# A helical minibinder against a nanohaloarchaeal glutaredoxin

The site studied here, on the glutaredoxin of Candidatus Nanohaloarchaea, mixes aromatic rings with lysines and small polar groups. A binder has to cover the greasy parts of such a surface while leaving each charged or hydrogen-bonding group either a partner or access to water.

Target sequence: MKEDTRTDKERKQGQSNSEKHGIKVYTTPSCPYCHKLKNWLDENGYVYSEYDVSSNREKAKEMYERTGEKGVPQTFVDGNEIIGFKPSRIKQVVESQ

Starting binder, 68 residues: SNNYKKKFREEFEEFLETMDDEEDLDAFFDILISEFGGEDNPEIIRQFKEAHREAKEEFRKIKKRKKR

Backbone model:
């Protein structure tokens, strides 16, 4: 059985930081990059809300109106719209506070 | 034939063109390998590591073109 490679301190720090920022991730169930992003967020202890835009037309519309892009994943955090698989940008935004 | 490799390469190059940081390639492949960790298949892990190296090389070529 494999353990996380992150230390308990790093996971605890990620959780504490992300709880202040209200990370929202827009996904679909069939999106492989979405699964990768969620796994990365989970392994690093980030807390986030997820919106399935394949079943939620209002969230799909909101996402497109904000960014002009239909592709997932998209991550909204602290007024930043991050399009695509970019965990380093999420970390940068969360940790800049 | 190379049809499958050609189609995958074209789609993956589009993915790479949207990336800003090489760190995100590292994160992507770390998760991909972790997802296969329960398989204990060293040949597949080796192939992912090789693909990771190739993807970083391609990413650097893309960034070099965009700096012009």
């Amino acid at each position: 059985m494999k353990e996380d490679t992150r230390t308990d301190k790093e996971r605890k720090q990620g959780q504490s930081n992300s709880e202040k920022h209200g990370i929202k991730v827009y996904t679909t169930p069939s999106c492989p990059y979405c699964h990768k992003l969620k796994n990365w967020l989970d392994e690093n202890g980030y807390v986030y809300s997820e919106y399935d835009v394949s079943s939620n037309r209002e969230k799909a519309k909101e996402m497109y109106e904000r960014t002009g892009e239909k592709g997932v994943p998209q991550t909204f955090v602290d007024g930043n719209e991050i399009i695509g698989f970019k965990p380093s940008r999420i970390k940068q935004v969360v940790e800049s506070q | 034939s190379n049809n499958y490799k050609k189609k995958f390469r074209e789609e993956f190059e589009e993915f790479l063109e949207t990336m800003d940081d090489e760190e995100d390639l590292d994160a992507f492949f770390d998760i991909l390998i972790s997802e296969f960790g329960g398989e204990d298949n060293p040949e597949i892990i080796r192939q992912f590591k090789e693909a990771h190296r190739e993807a970083k090389e391609e990413f650097r070529k893309i960034k070099k073109r965009k700096k012009r």

All structures and changes in binding described here were computed, and none was measured.

At the start, binder helix 2 supplied most of the interface. Its A27, F28, I31 and L32 together covered target Y33, K36, N39, W40 and F85. Binder D24 hydrogen-bonded to target S88, S34 to target E43, and E35 to target N39, while E35 also formed a salt bridge with target K36. In the preceding loop, binder D20 paired with target K86, and F15 of helix 1 rested against target Y33 and F85. Each round applied several mutations to the current lead, the best design up to that point.

## Helix 1 and the target loop around F85

Round 1 combined E17->D, T18->M and I45->R, and was predicted to improve binding. Binder T18 had only grazed target K86, whereas M18 lay against target Y33 and G84 and made a backbone-to-backbone hydrogen bond with target F85. Binder D17 hardly reached the target, and R45, on helix 3, made no lasting contact. Methionine was therefore the likeliest contributor, although it was not tested alone. All three mutations were carried forward.

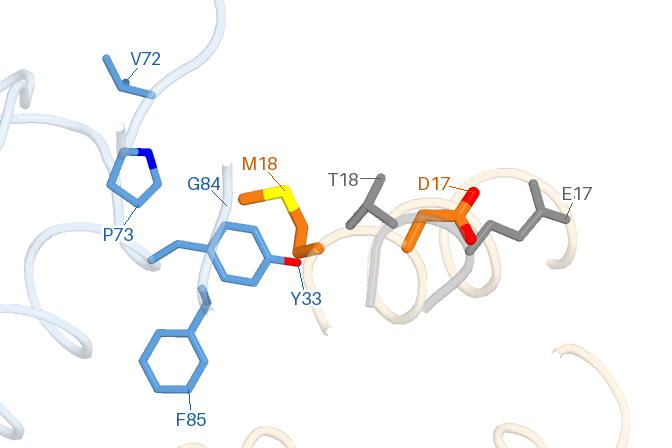
T18->M and E17->D near target Y33, G84 and F85, with old side chains in gray, new ones in orange and target residues in blue. The close-ups each come from a single predicted structure, whose polar contacts are dashed; only those that persist from model to model count as bonds in the text.

## Helix 2 and its neighbors along the aromatic patch

In round 2, D24->Y, A27->W and I31->N were predicted to be strongly deleterious, and the variant could not be placed reliably on the target. Binder D24 had bonded to both the backbone and side chain of target S88, A27 had fitted against target F85 and P87, and I31 had covered target K36, N39 and W40. Lost hydrogen bonds, crowding and reduced nonpolar surface were all plausible causes.

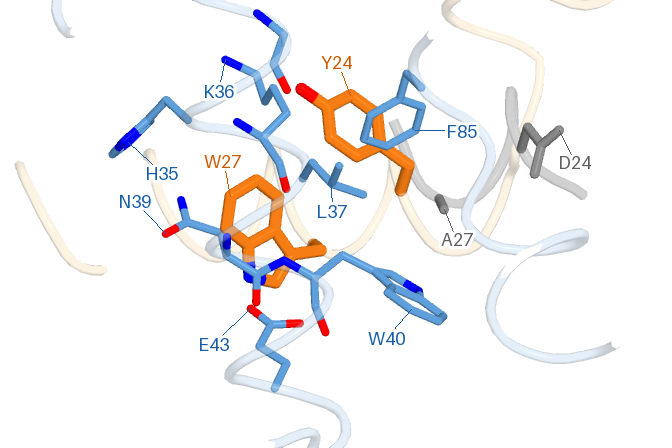
D24->Y and A27->W superimposed on the earlier pose, near target Y33, K36, W40 and F85.

Round 3 introduced E23->I, F28->L and L32->F, which underperformed badly in silico and left the binding geometry uncertain. Isoleucine could not keep the salt bridge between binder E23 and target K91. Leucine may also have filled less of the space that binder F28 occupied among target Y33, K36 and F85.

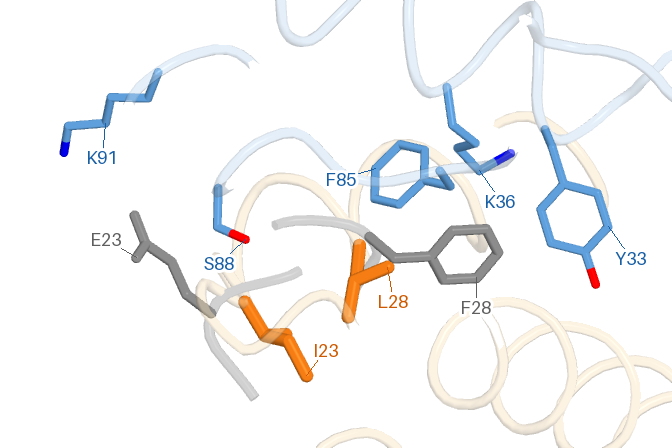
F28->L and E23->I superimposed on the earlier pose, with target Y33, K36, F85, S88 and K91.

Round 4 paired F15->G with E23->Y and was predicted to stabilize the complex. Binder Y23 gave up the salt bridge but spread its ring across target W40, P87, S88 and K91. Glycine nearly abolished the contact between position 15 and target Y33, while binder E11 gained a backbone hydrogen bond to that tyrosine and a salt bridge with target K36. The broader coverage by Y23 offered the simplest explanation, though the changes along helix 1 may have contributed. This variant became the current lead.

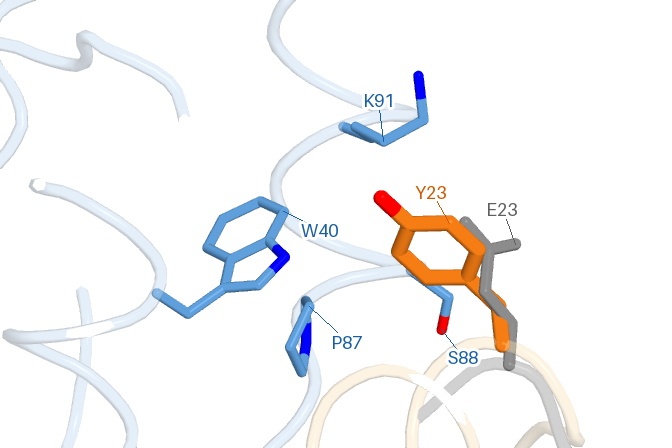
E23->Y beside target W40, P87, S88 and K91.

The mutations of round 5, F12->Y, M19->L and Y23->E, were predicted to impair binding severely. Binder position 12 stayed marginal, and L19 touched target F85 as methionine had. E23, however, kept only target S88 from the patch that tyrosine had covered, which suggested that losing the ring was the main cost.

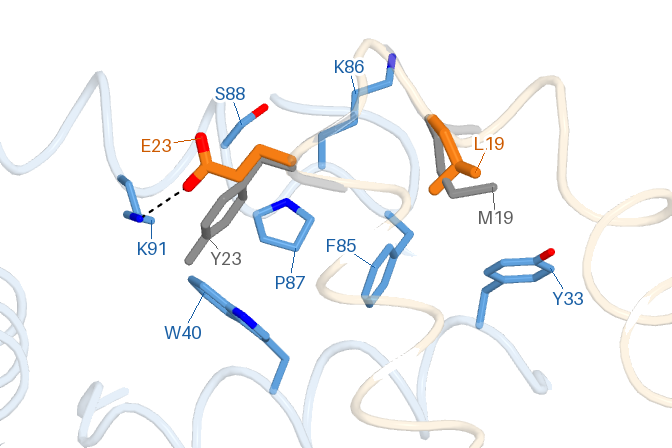
Y23->E and M19->L with target W40, F85, P87, S88 and K91.

Round 6 tested F12->L and A27->R, a pair predicted to be neutral. Binder R27 leaned on target W40 in place of alanine's contacts with target F85 and P87. Binder L12 gained a backbone hydrogen bond to target Y33 as E11 lost its own. These exchanges apparently balanced, so position 27 could accept at least one long, flexible side chain. The current lead was retained.

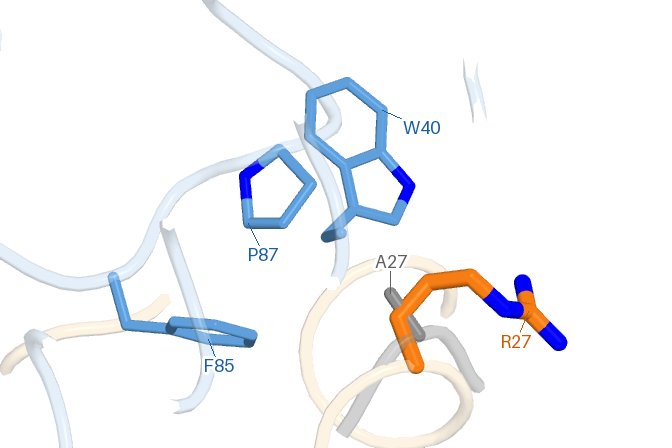
A27->R near target W40, F85 and P87.

## The flanks of target K36 and W40

In round 7, E11->Y and E35->I were predicted to destabilize the complex greatly, and no dependable binding mode emerged. Both binder glutamates had formed salt bridges with target K36, one from each of the first two helices. Their uncharged replacements probably left that lysine without a counter-charge.

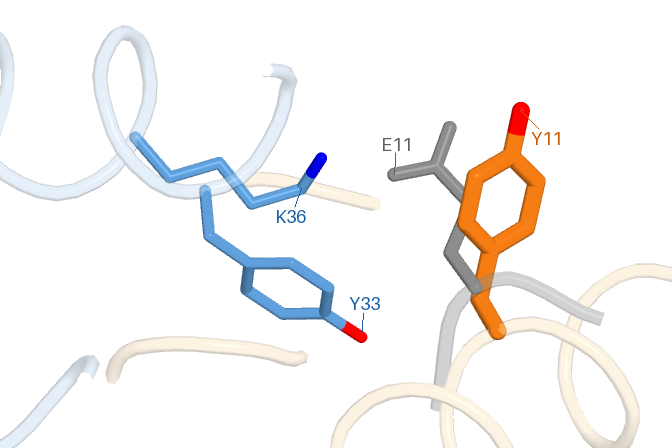
E11->Y beside target Y33 and K36.

Round 8 made Y23->W and E35->W, and fell far below the current lead in silico. The model could not settle on a placement. Binder W35 could not pair with the charge of target K36, and the larger indole at position 23 may not have fitted where tyrosine did, but the two effects could not be separated.

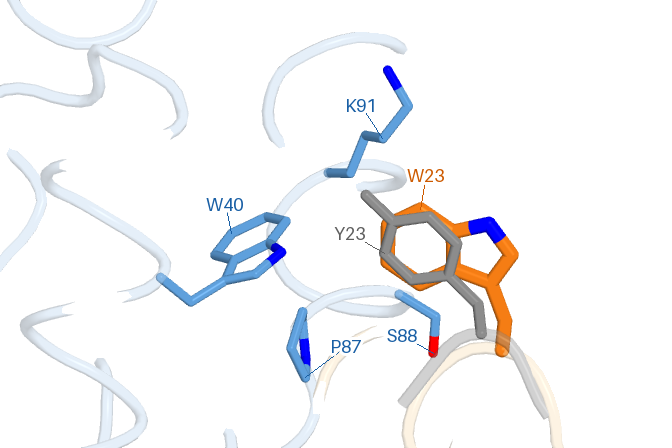
Y23->W with target W40, P87, S88 and K91.

Round 9 brought together M18->V, D21->S and E35->R, with a strongly deleterious predicted effect. Binder R35 placed a positive charge near target K36, presumably turning attraction into repulsion. The shorter V18 kept the backbone hydrogen bond with target F85 but no longer nestled against that residue or target G84. A new hydrogen bond from binder S21 to target S88 evidently did not compensate.

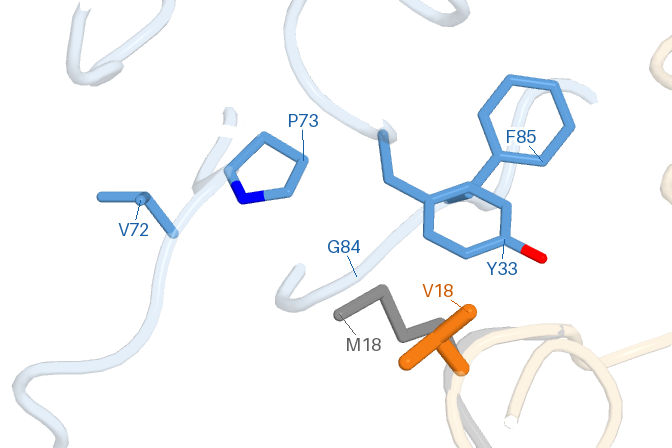
M18->V near target Y33, P73, G84 and F85.

## Around the junction of binder helices 1 and 2

Round 10 applied G15->M, M18->Y and I31->H, and was predicted to impair binding sharply. Without a trustworthy structure, only the earlier contacts offered clues. A rigid tyrosine may not have suited the space that binder M18 filled beside target Y33, G84 and F85, and histidine put a polar ring where binder I31 had met target K36 and N39.

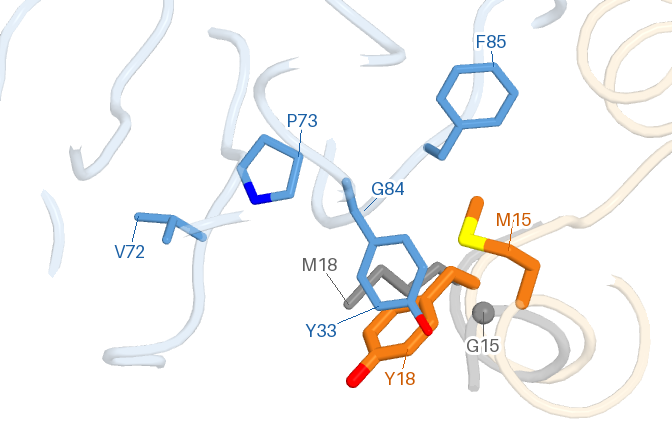
M18->Y and G15->M near target Y33, P73, G84 and F85.

In round 11, D20->Q, D24->I and A27->M were predicted to be highly destabilizing, leaving the binder's position unresolved. The set removed the charge that paired binder D20 with target K86, along with the carboxylate through which D24 held target S88. Since position 27 had tolerated arginine, the aspartates seemed the likelier source of the loss.

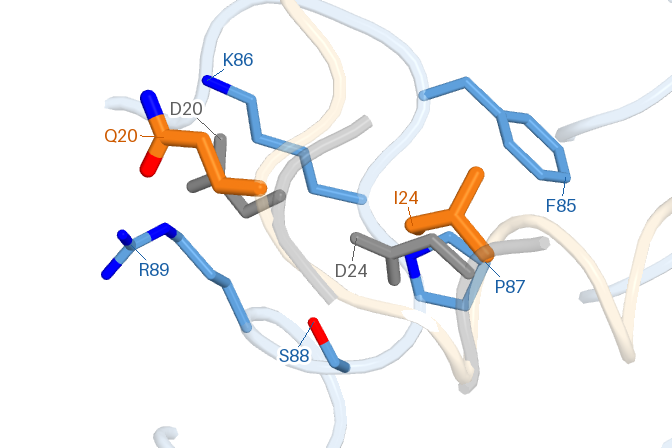
D24->I and D20->Q overlaid on the earlier pose, with target K86, P87 and S88.

Round 12 comprised F12->Y, M19->G and D20->E, and underperformed by a wide margin in silico, with no reliable complex. Glycine removed the binder side chain that had touched target F85 and may have loosened the loop. Glutamate preserved the charge at position 20, although its extra length could have disturbed the pairing with target K86.

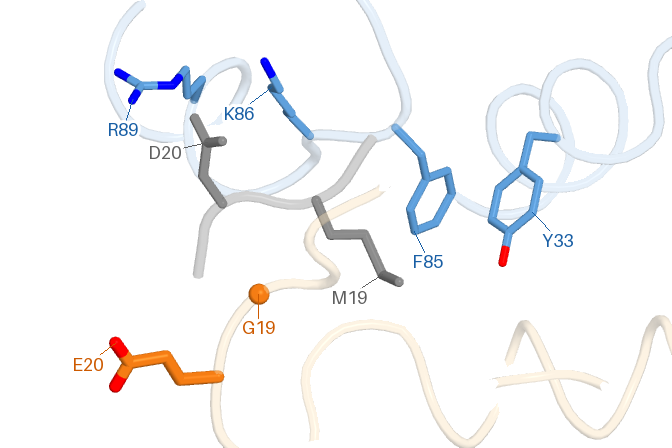
D20->E and M19->G overlaid on the earlier pose, with target Y33, F85, K86 and R89.

For round 13, G15->N, Y23->E and I44->V were predicted to be severely deleterious, and the bound arrangement was again uncertain. Binder G15 had made little contact and I44, on helix 3, nothing persistent. The clearest loss was thus the tyrosine ring over target W40 and P87, although effects on the binder's own fold could not be excluded.

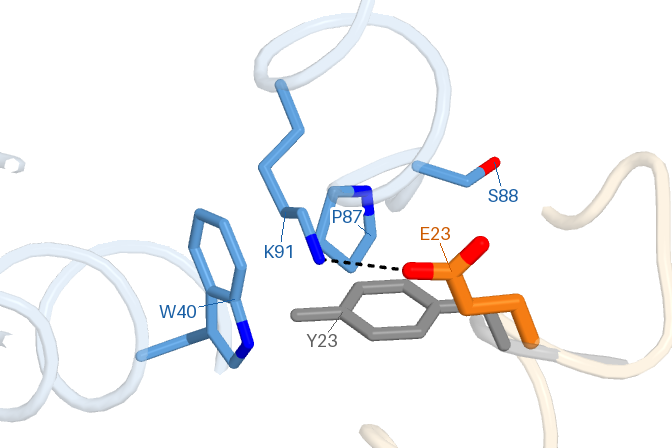
Y23->E beside target W40, P87, S88 and K91.

Round 14 combined D24->L, I31->M and E35->Y, which were predicted to impair binding greatly and yielded no credible placement. Like tyrosine and isoleucine before it, leucine could not reproduce the hydrogen bonds from binder D24 to target S88. The charge that E35 offered target K36 disappeared at the same time, so either loss could have mattered.

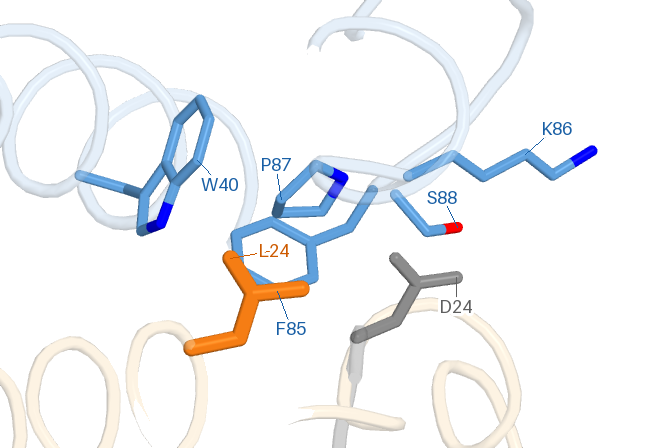
D24->L overlaid on the earlier pose, near target K86, P87 and S88.

## Along the target helix from Y33 to E43

Round 15 introduced G15->M, L32->M and K67->R, and was predicted to be beneficial. Where glycine had scarcely met target Y33, binder M15 reached target Y33, K36 and F85. Binder E14 gained a hydrogen bond to target Y33 and S34 one to target E43, although F28 lost its contact with that tyrosine and E11 its backbone bond to it.

Binder M32 remained peripheral and R67 made no lasting contact, so filling the space at position 15 probably explained the gain. The same methionine had appeared in round 10, which suggested that its companions had caused the loss there. All three mutations entered the current lead.

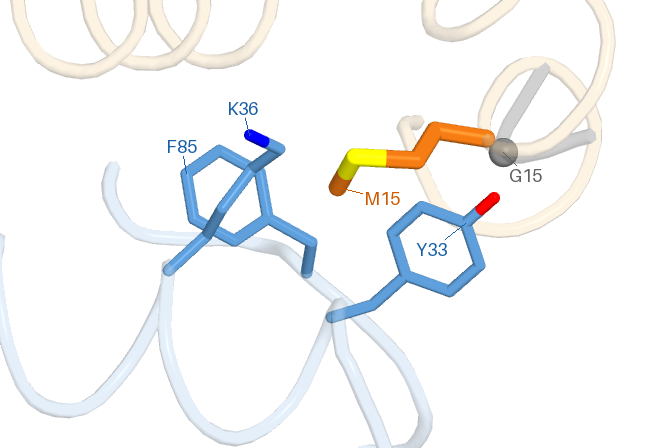
G15->M among target Y33, K36 and F85.

In round 16, E14->R, Y23->E and I31->V were predicted to destabilize the complex substantially. Binder R14 lost the hold that glutamate had on target Y33, and M15 withdrew from target K36 and F85. Binder E23 recovered the salt bridge with target K91 but left target W40 and P87. V31 kept the same partners as isoleucine, pointing to the other two mutations.

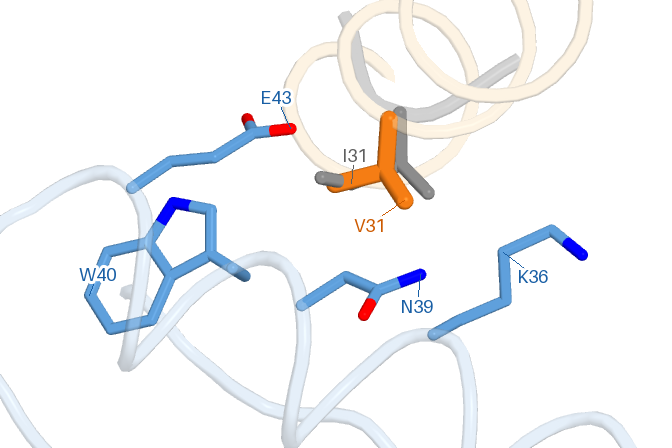
I31->V with target K36, N39, W40 and E43.

Round 17 tested Y23->E, I31->V and F48->L, and underperformed heavily in silico. Binder E23 touched only target S88, V31 retained its neighbors, and position 48 on helix 3 stayed off the interface. Although helix 1 was not mutated, its E11 lost the salt bridge with target K36 and E14 the hydrogen bond to target Y33, suggesting a shift in how the binder sat.

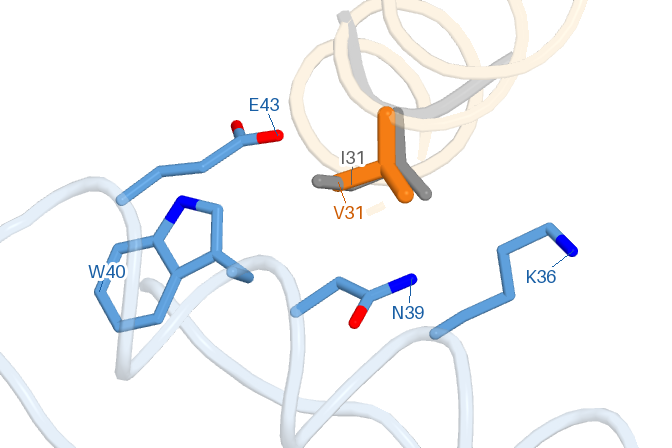
I31->V facing target K36, N39, W40 and E43.

Round 18 joined Y23->E and I31->V with S34->K, a set predicted to be strongly deleterious. Binder K34 replaced a hydrogen bond to target E43 with a salt bridge, and E23 paired with target K91. These charge pairs apparently could not offset the missing ring and the contacts lost by binder E11 and E14.

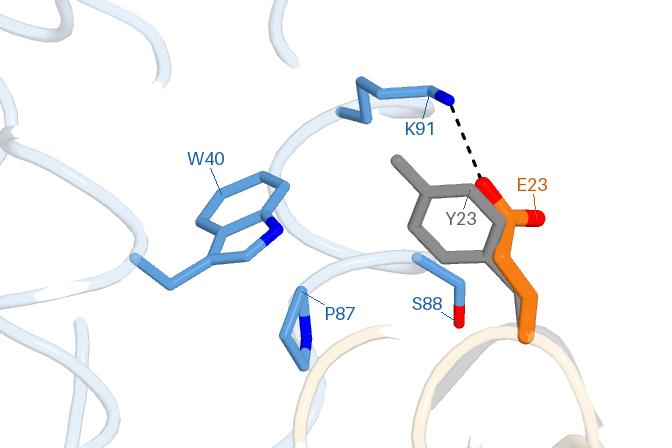
Y23->E near target W40, P87, S88 and K91.

In round 19, I31->V and R68->Q were predicted to be neutral. Binder V31 stayed against target K36 and W40 but lost target N39, which gained a hydrogen bond from binder E35. The terminal position 68 had no lasting contact in either form. Valine thus appeared tolerated, strengthening the inference that Y23->E was the shared liability of the preceding three rounds. Neither mutation was carried forward.

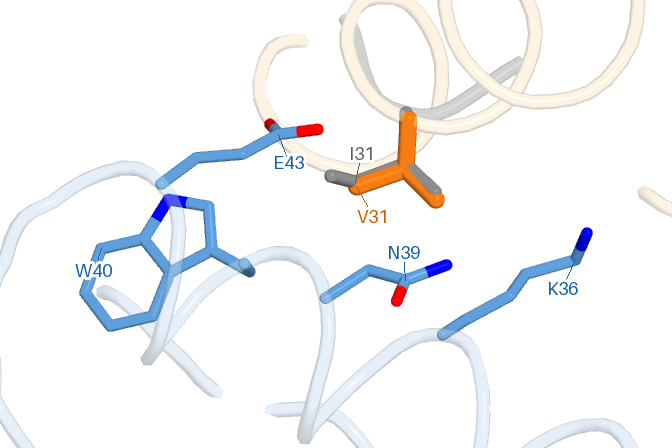
I31->V alongside target K36, N39, W40 and E43.

## The whole interface

The best design was the lead from round 15. It far outperformed the starting binder in silico, and its interface was predicted with confidence. Its net mutations were F15->M, E17->D, T18->M, E23->Y, L32->M, I45->R and K67->R.

Final sequence: SNNYKKKFREEFEEMLDMMDDEYDLDAFFDIMISEFGGEDNPEIRRQFKEAHREAKEEFRKIKKRKRR

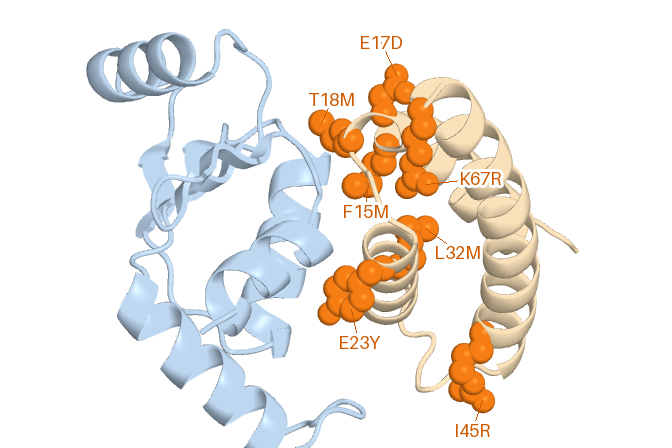
The final complex, with the target in pale blue, the binder in pale orange and side chains that differ from the start as orange spheres.

Because mutations always came in groups, the preferences of single positions remained inferences. The predictions favored flexible nonpolar side chains around target Y33 and F85, supplied by binder M15, M18 and M19, with a backbone hydrogen bond from position 18 to target F85. They also favored tyrosine at binder position 23, spanning target W40, P87, S88 and K91. Isoleucine or valine suited position 31, and alanine sufficed at 27.

Around these contacts, the predictions favored acidic binder residues: E11 and E35 for target K36, D20 for target K86, D24 for target S88, and E14 for target Y33. They disfavored designs that replaced D20 or D24, put a positive or uncharged residue at 35, or exchanged M18 for valine or tyrosine. Most consistently, they disfavored trading the Y23 ring for glutamate, even when a salt bridge was gained in return.